# Side-chain replacements in a minibinder against phosphoglycerate mutase

The starting design was a 64-residue minibinder against the 2,3-bisphosphoglycerate-dependent phosphoglycerate mutase of Actinomycetes. All structures and binding effects were predictions from computer-modelled interfaces, not measurements.

Target: MIETTGARAWLIRHGESESNAGLPTNGPGAAPLTPRGRAEAEAAAGAFAAAPDLIVASAFVRARETALPTMARFPDVPCEEWPVEEFTYLGALHGPRTTNAERRPHAEAYWRRADPRYVNGGNGESFQDLIDRARAFLDRLAARPDDGLTAVFTHALFIRAVLWTLTTGITAPDSDAMRAFHRYTGSTIVPNGTIVELRLGGPYGFAVVAGGPVQPSERLAK

Starting binder: MEEEEVEIIFRFSEEEDAKENFEGLKKYYKENGLEFELLGLTIYKKDGKYIVKYRINSEYRFLR

The predicted pose of the binder on its target:
Amino acid sequence: MIETTGARAWLIRHGESESNAGLPTNGPGAAPLTPRGRAEAEAAAGAFAAAPDLIVASAFVRARETALPTMARFPDVPCEEWPVEEFTYLGALHGPRTTNAERRPHAEAYWRRADPRYVNGGNGESFQDLIDRARAFLDRLAARPDDGLTAVFTHALFIRAVLWTLTTGITAPDSDAMRAFHRYTGSTIVPNGTIVELRLGGPYGFAVVAGGPVQPSERLAK
Amino acid sequence: MEEEEVEIIFRFSEEEDAKENFEGLKKYYKENGLEFELLGLTIYKKDGKYIVKYRINSEYRFLR
């Protein structure tokens, strides 16, 4: 019997928050869930077939609130806070009581600049900092016991940073790499409440039957 | 060097989101010259969810 030998994770984007709904927010970490976001949090808890071995959440309110139904369902599972917060590249430009639409010109300027070391104001992070956090997460996950499931309540850009880092292996991005990441975020969507499962393989992991270059293998069926 | 295979599974509630993700991934890997890293990409429905599943040869070197 071939046994899966690598760590597994569910990367769960938090439910809809007041920021996603276009409401003003007071900085990057303070937006609570909407009623729809709370329903999405309940749905995420319901998706587990069995208890995970560890529940992880970012420090941001919306991620912690999304984790609450899962924590309530599995009260004996340990809970940890890991540095898996959303990319905070706007820093002080995420001013009090601003909306996403009001912040958009700053976001556009940031990604156009594509400077991996640039930090907006005193409390933002650089693109290099984001990639460093994604790497630290991957190494921490890989150190978890085999066959375990880690449930990680996190954010859309962080998830994409993890997935992009897995594909590219880039540890010191230049401007071209940063632009490629931005294109990647435009090519992948992670709606609120989406679950992204990772299965990390080892040398003797799950057998893969190669089908050649990328091909659609089936139509959607009901 | 030892290859690291990773399987990635997106579970969407909406068919259009899954289709967008599937086409976006296919386009991204092709346009960025990363086709050799993408071992498979499939889309299907299971248990009321729309699944986009793909496998990669990860270029990331994990600590041992």

The binder's first strand paired with the target's edge strand through Ile195, Glu197 and Arg199. Its helix lay against target residues 183–191, and its C-terminal loop reached target Leu138, Asp139 and Leu166. Each trial made replacements in the incumbent, the best binder so far, and was compared with it.

## Glu7→Asp and Tyr28→Phe

Glu7 formed a salt bridge with target Arg199, while Tyr28 hydrogen-bonded to target Trp164 and touched Arg183, Tyr184 and Ser187. The pair was predicted to be beneficial and became the incumbent. Asp7 lost the salt bridge but kept its backbone pairing, and Phe28 rested against target Trp164 and Tyr184. That aromatic site may suit a nonpolar ring, although neither replacement was tested alone.

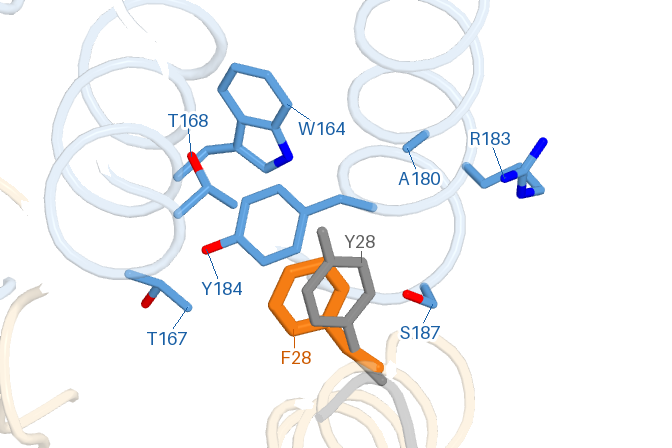
Tyr28→Phe near target Trp164 and Tyr184, with the old side chain gray, the new one orange and target residues blue. Here and below, any dashes link polar atoms that lie close in one sampled model; some don't hold up in repeat predictions, and the text doesn't count them.

## Phe12→Tyr and Tyr60→Trp

Phe12 touched target Pro191. Tyr60 lay against target Arg135, Leu138, Asp139 and Thr165, hydrogen-bonding to Asp139 and the Arg135 backbone. The predicted effect was neutral, and the incumbent stayed. In a shifted pose, Tyr12 bonded to the target's Ile189 backbone, and Trp60 exchanged hydrogen bonds for contact with target Ala142, Leu166 and Leu200, which may have compensated.

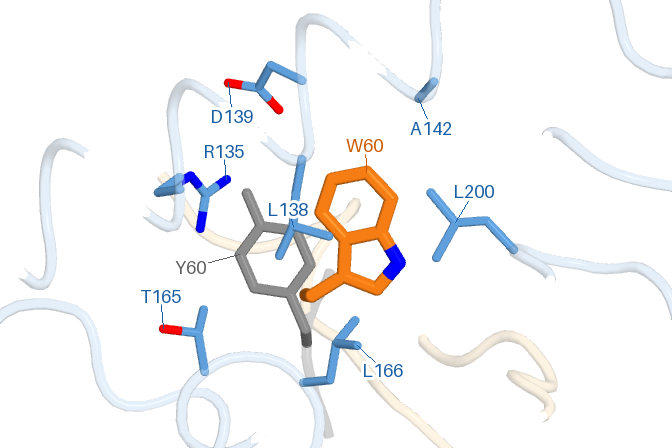
Tyr60→Trp with target Leu138, Asp139 and Leu166.

## Asp17→Tyr and Asn21→Thr

Asp17 lay on target Ile189 and Pro191, and Asn21 hydrogen-bonded to the Ile189 backbone. These replacements were predicted to be neutral and were not kept. The binder moved, Tyr17 retained both neighbors, and Thr21 only grazed the target, suggesting that the lost bond mattered little.

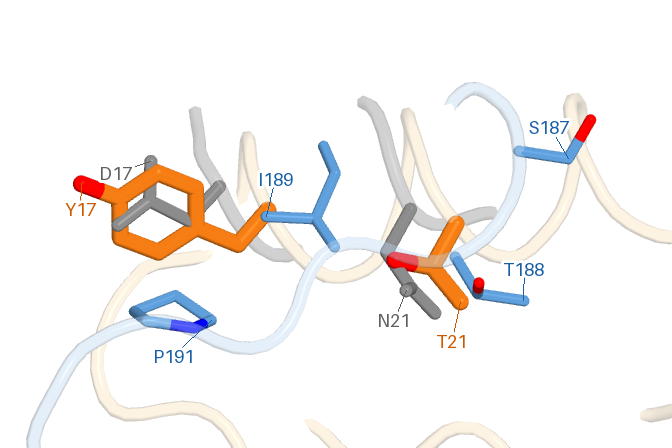
Asp17→Tyr and Asn21→Thr beside target Ile189 and Pro191.

## Glu5→Ala, Glu59→Ala and Tyr60→Phe

Glu5 and Glu59 made backbone hydrogen bonds to target Gly201 and Leu166, respectively, and Tyr60 bonded to target Arg135 and Asp139. The set was predicted to be neutral, leaving the incumbent unchanged. Despite a pose shift, both alanines preserved the backbone bonds. Phe60 kept the ring's packing, so the hydroxyl appeared dispensable.

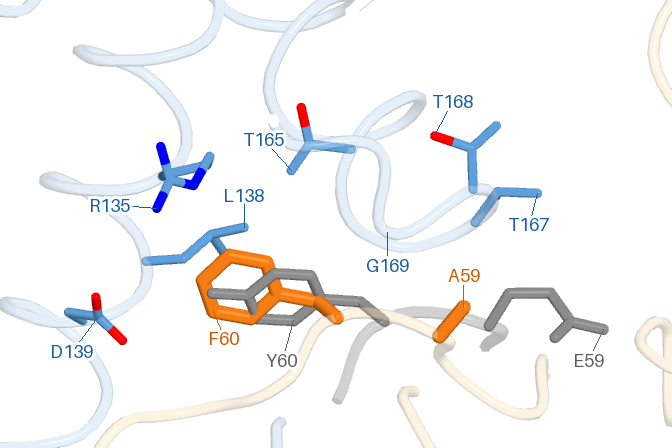
Tyr60→Phe and Glu59→Ala with target Leu138, Asp139 and Thr168.

## Thr42→Val and Glu59→Pro

Thr42 had no consistent target contact, whereas Glu59 touched target Thr167 and Thr168 besides bonding to Leu166. The prediction was neutral, and the pair was dropped. Val42 reached target Phe206. Pro59, which lacks an amide hydrogen, lost the backbone bond but added contact with target Gly169, possibly an even exchange.

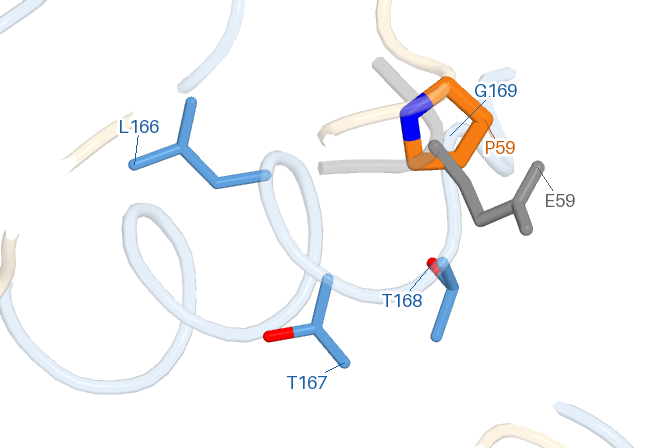
Glu59→Pro beside target Leu166 through Gly169.

## Arg11→Asn and Arg55→Pro

Arg11 paired with the backbone of target Ile195 and formed a salt bridge with Glu197, while Arg55 touched target Phe206. The combination was predicted to be deleterious and was rejected. The pose shifted, Asn11 held Ile195 without the salt bridge, and Pro55 lost contact. Either the missing charge or proline's disruption of a strand could have been responsible.

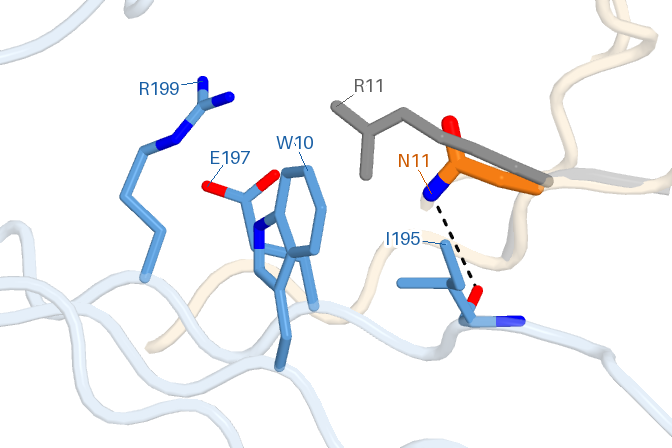
Arg11→Asn near target Ile195, Glu197 and Arg199.

## Glu3→Leu and Glu5→Leu

Glu3 made no lasting target contact, and Glu5 offered only its backbone bond to target Gly201. Predicted to be beneficial, this variant became the incumbent. Leu3 touched target Val209 and paired with the Tyr204 backbone; Leu5 kept its bond and gained target Ile2 and Tyr204. Neighboring binder residues also engaged, suggesting that hydrophobic side chains helped seat the N-terminus.

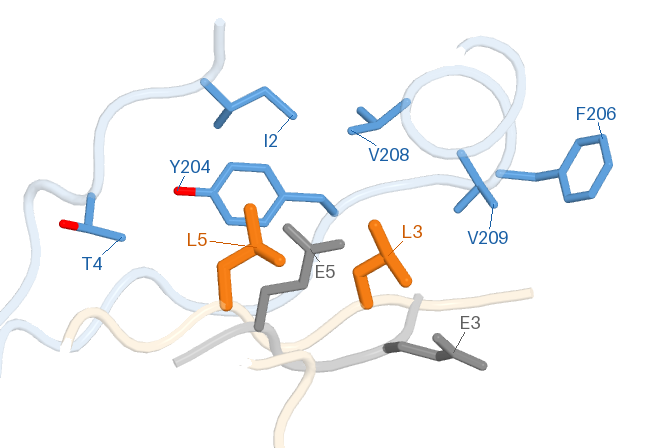
Glu3→Leu and Glu5→Leu among target Ile2, Tyr204 and Val209.

## Glu4→Thr and Glu20→Arg

Glu4 hydrogen-bonded to the backbone of target Gly202, and Glu20 rested on target Ile189. The predicted effect was deleterious, so the incumbent stood. Arg20 still touched Ile189, but Thr4 disengaged and binder residues 1–3 lost contacts. A loosened N-terminus was a plausible cause, though the charge reversal may also have contributed.

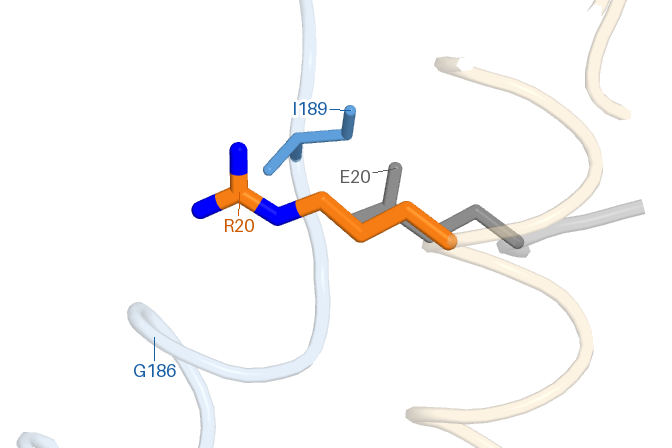
Glu20→Arg near target Gly186 and Ile189.

## Asn21→Thr, Asn57→Leu and Glu59→Pro

Asn21 now only brushed target Thr188 and Ile189, Asn57 had no stable partner, and Glu59 bonded to target Leu166. Together the replacements were predicted to be beneficial, and all were carried forward. Thr21 remained marginal, Pro59 again reached target Gly169, and Leu57 met target Ala207. Binder Met1 and Leu3 formed backbone bonds with target Val209 and Ala207. Because Thr21 and Pro59 had appeared in neutral trials, Leu57's hydrophobic contact was a plausible contributor, but it was never isolated.

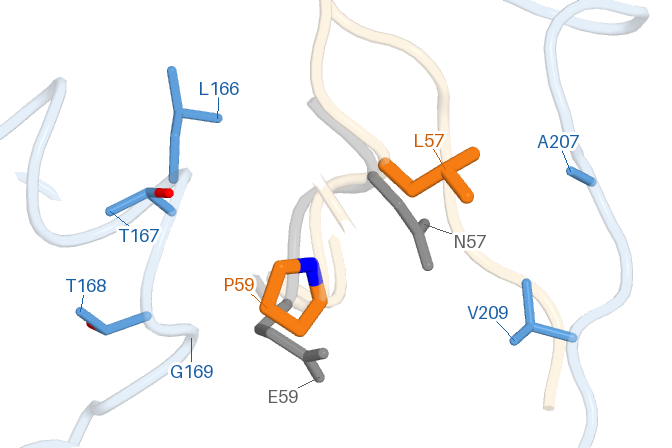
Glu59→Pro and Asn57→Leu with target Thr167, Gly169 and Ala207.

## Asp17→Met and Tyr60→Arg

Asp17 touched target Ile189 and Pro191, and Tyr60 spanned target Arg135, Leu138, Asp139 and Thr165. This pair was predicted to be strongly deleterious and was discarded. Met17 retained only Pro191, Arg60 kept only a salt bridge to Asp139, and the new N-terminal pairing disappeared. Since Phe and Trp had been tolerated at position 60, charge was probably a poor substitute for aromatic packing.

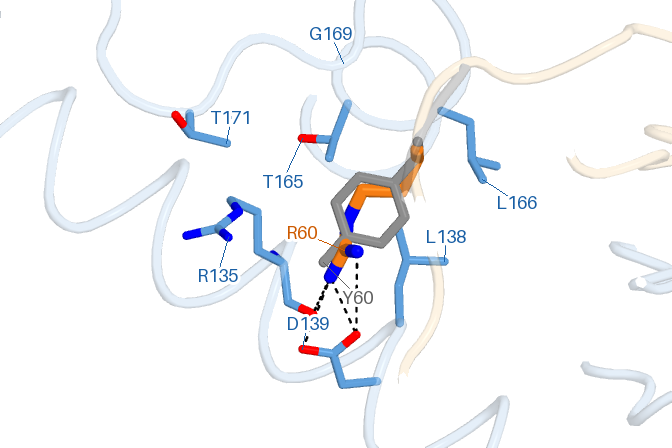
Tyr60→Arg near target Arg135, Leu138 and Asp139.

## Phe28→Trp and Asn32→Glu

Phe28 contacted target Thr167 and Tyr184, and Asn32 contacted target Leu220. The change was predicted to be neutral and was not adopted. Trp28 extended to target Trp164, Arg183 and Ser187 and bonded to the Ala180 backbone, while Glu32 formed a salt bridge with Arg183. These added contacts did not explain the unchanged outcome.

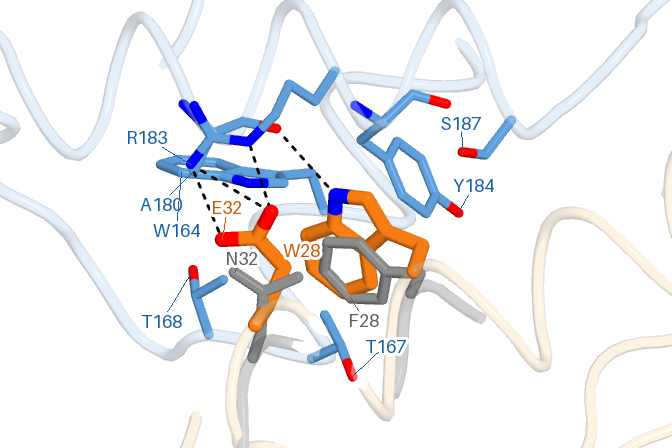
Phe28→Trp and Asn32→Glu around target Trp164, Arg183 and Tyr184.

## Tyr60→Pro and Arg64→Glu

Tyr60 occupied the target site around Leu138 and Asp139, and Arg64 bonded to the backbone of target Ala142. A strongly deleterious effect was predicted, and the incumbent remained. The binder repositioned, with Pro60 moving to target Thr167 and Thr168 and Glu64 to target Ile170, and N-terminal contacts were lost. The result again suggested an aromatic anchor at position 60, although Glu64 may have shared the cost.

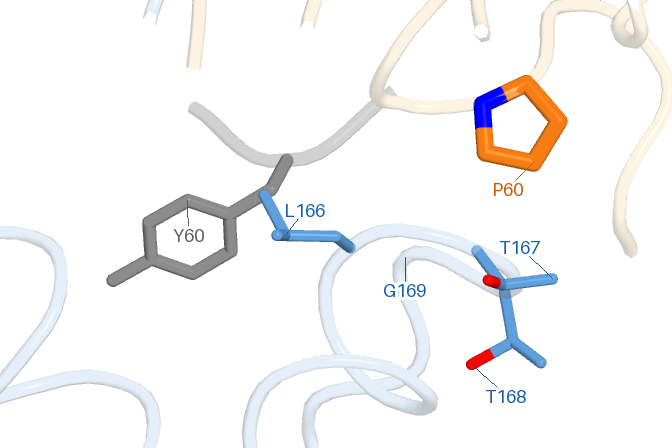
Tyr60→Pro near target Thr167 and Thr168, with the old binder laid onto the new pose.

## Asn32→Phe and Glu37→Ser

Asn32 touched target Leu220, and Glu37 hydrogen-bonded to target Thr167. The outcome was predicted to be neutral, so neither was retained. Phe32 settled against target Ala180 and Arg183, while Ser37 fell out of contact. Either the changes offset each other or both positions mattered little.

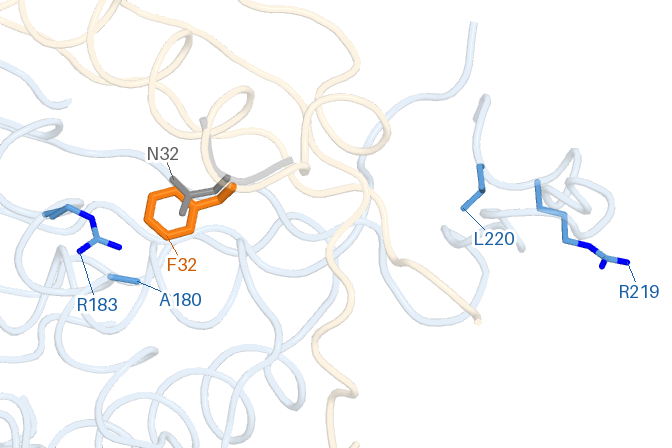
Asn32→Phe with target Ala180, Arg183 and Leu220.

## Glu37→Gln and Ser58→Leu

Glu37 bonded to target Thr167, and Ser58 to the backbone of target Leu166. These replacements were predicted to be deleterious and were set aside. Gln37 still bonded to Thr167, but Leu58 touched Leu166 without a hydrogen bond. The pose shifted and N-terminal pairing was lost, perhaps because position 58 needed a small polar side chain.

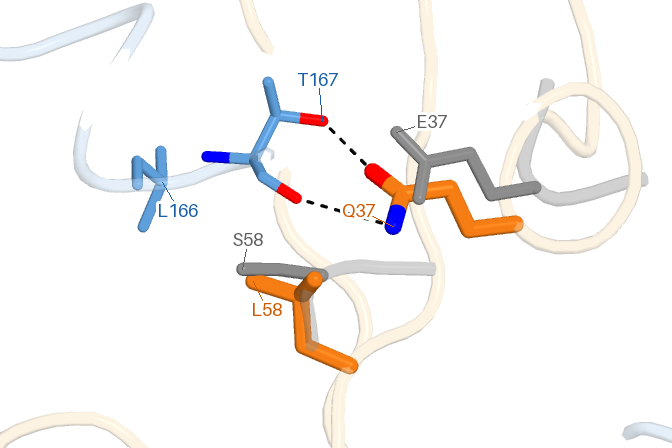
Glu37→Gln and Ser58→Leu beside target Leu166 and Thr167.

## Asp17→Leu and Ser58→Trp

Asp17 lay against target Ile189 and Pro191, while Ser58 bonded to target Leu166. The prediction was strongly deleterious, and the incumbent held. Leu17 scarcely reached its neighbors, Trp58 contacted target Leu138 and Leu166 without the bond, and N-terminal pairing again gave way. Bulk at position 58 seemed unfavorable, but both aliphatic replacements of Asp17 had also occurred in strongly deleterious pairs.

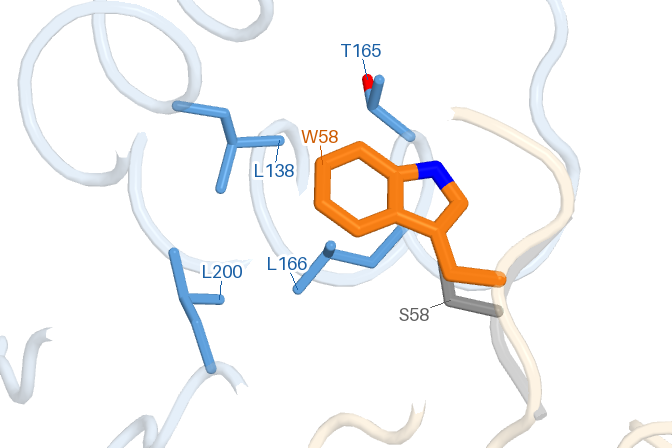
Ser58→Trp near target Leu138 and Leu166.

## Val6→Tyr and Glu20→Phe

Val6 sat against target Leu166 and Leu200, and Glu20 against target Ile189. The pair was predicted to be strongly deleterious and was not kept. Tyr6 touched the same leucines and Phe20 added target Ser187 and Thr188, but binder Met1 and Glu4 lost hydrogen bonds. Tyrosine may have crowded the paired strands, although both trials replacing Glu20 had been unfavorable.

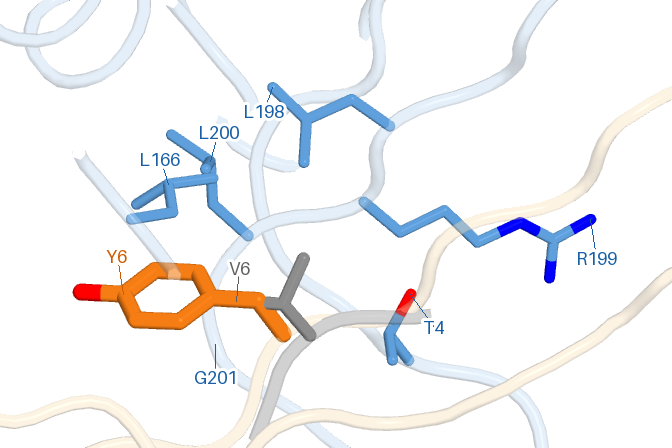
Val6→Tyr among target Leu166, Leu198 and Leu200.

## The resulting design and the target's preferences

The best design carried Glu3→Leu, Glu5→Leu, Glu7→Asp, Asn21→Thr, Tyr28→Phe, Asn57→Leu and Glu59→Pro. It was predicted to bind far better than the start, with a confidently modelled interface.

Final binder: MELELVDIIFRFSEEEDAKETFEGLKKFYKENGLEFELLGLTIYKKDGKYIVKYRILSPYRFLR

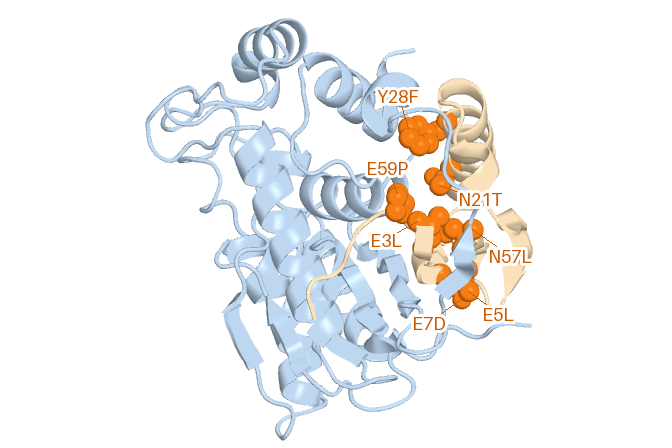
The final complex, with the target pale blue, the binder pale orange and side chains that differ from the start as orange spheres.

Although replacements were always tested in groups, the predictions favored a binder strand paired along target Ile195–Gly201 and continuing to Ala207 and Val209. Binder Val6, Ile8 and Phe10 supplied hydrophobic packing against target Leu163, Leu166, Val196, Leu198 and Leu200, and Arg11 complemented target Glu197. Leucines at binder positions 3, 5 and 57 suited the nonpolar surface around target Ile2, Ala207 and Val209.

Elsewhere, the predictions favored aromatic rings at binder position 60, against target Leu138 and Asp139, and at position 28, against target Tyr184, with a small hydrogen-bonding serine at 58. They argued against Arg or Pro at 60 and bulk at 58. More tentatively, they disfavored a large ring at 6, proline at 55, aliphatic residues at 17, and replacing binder Glu4, Arg11 or Glu20.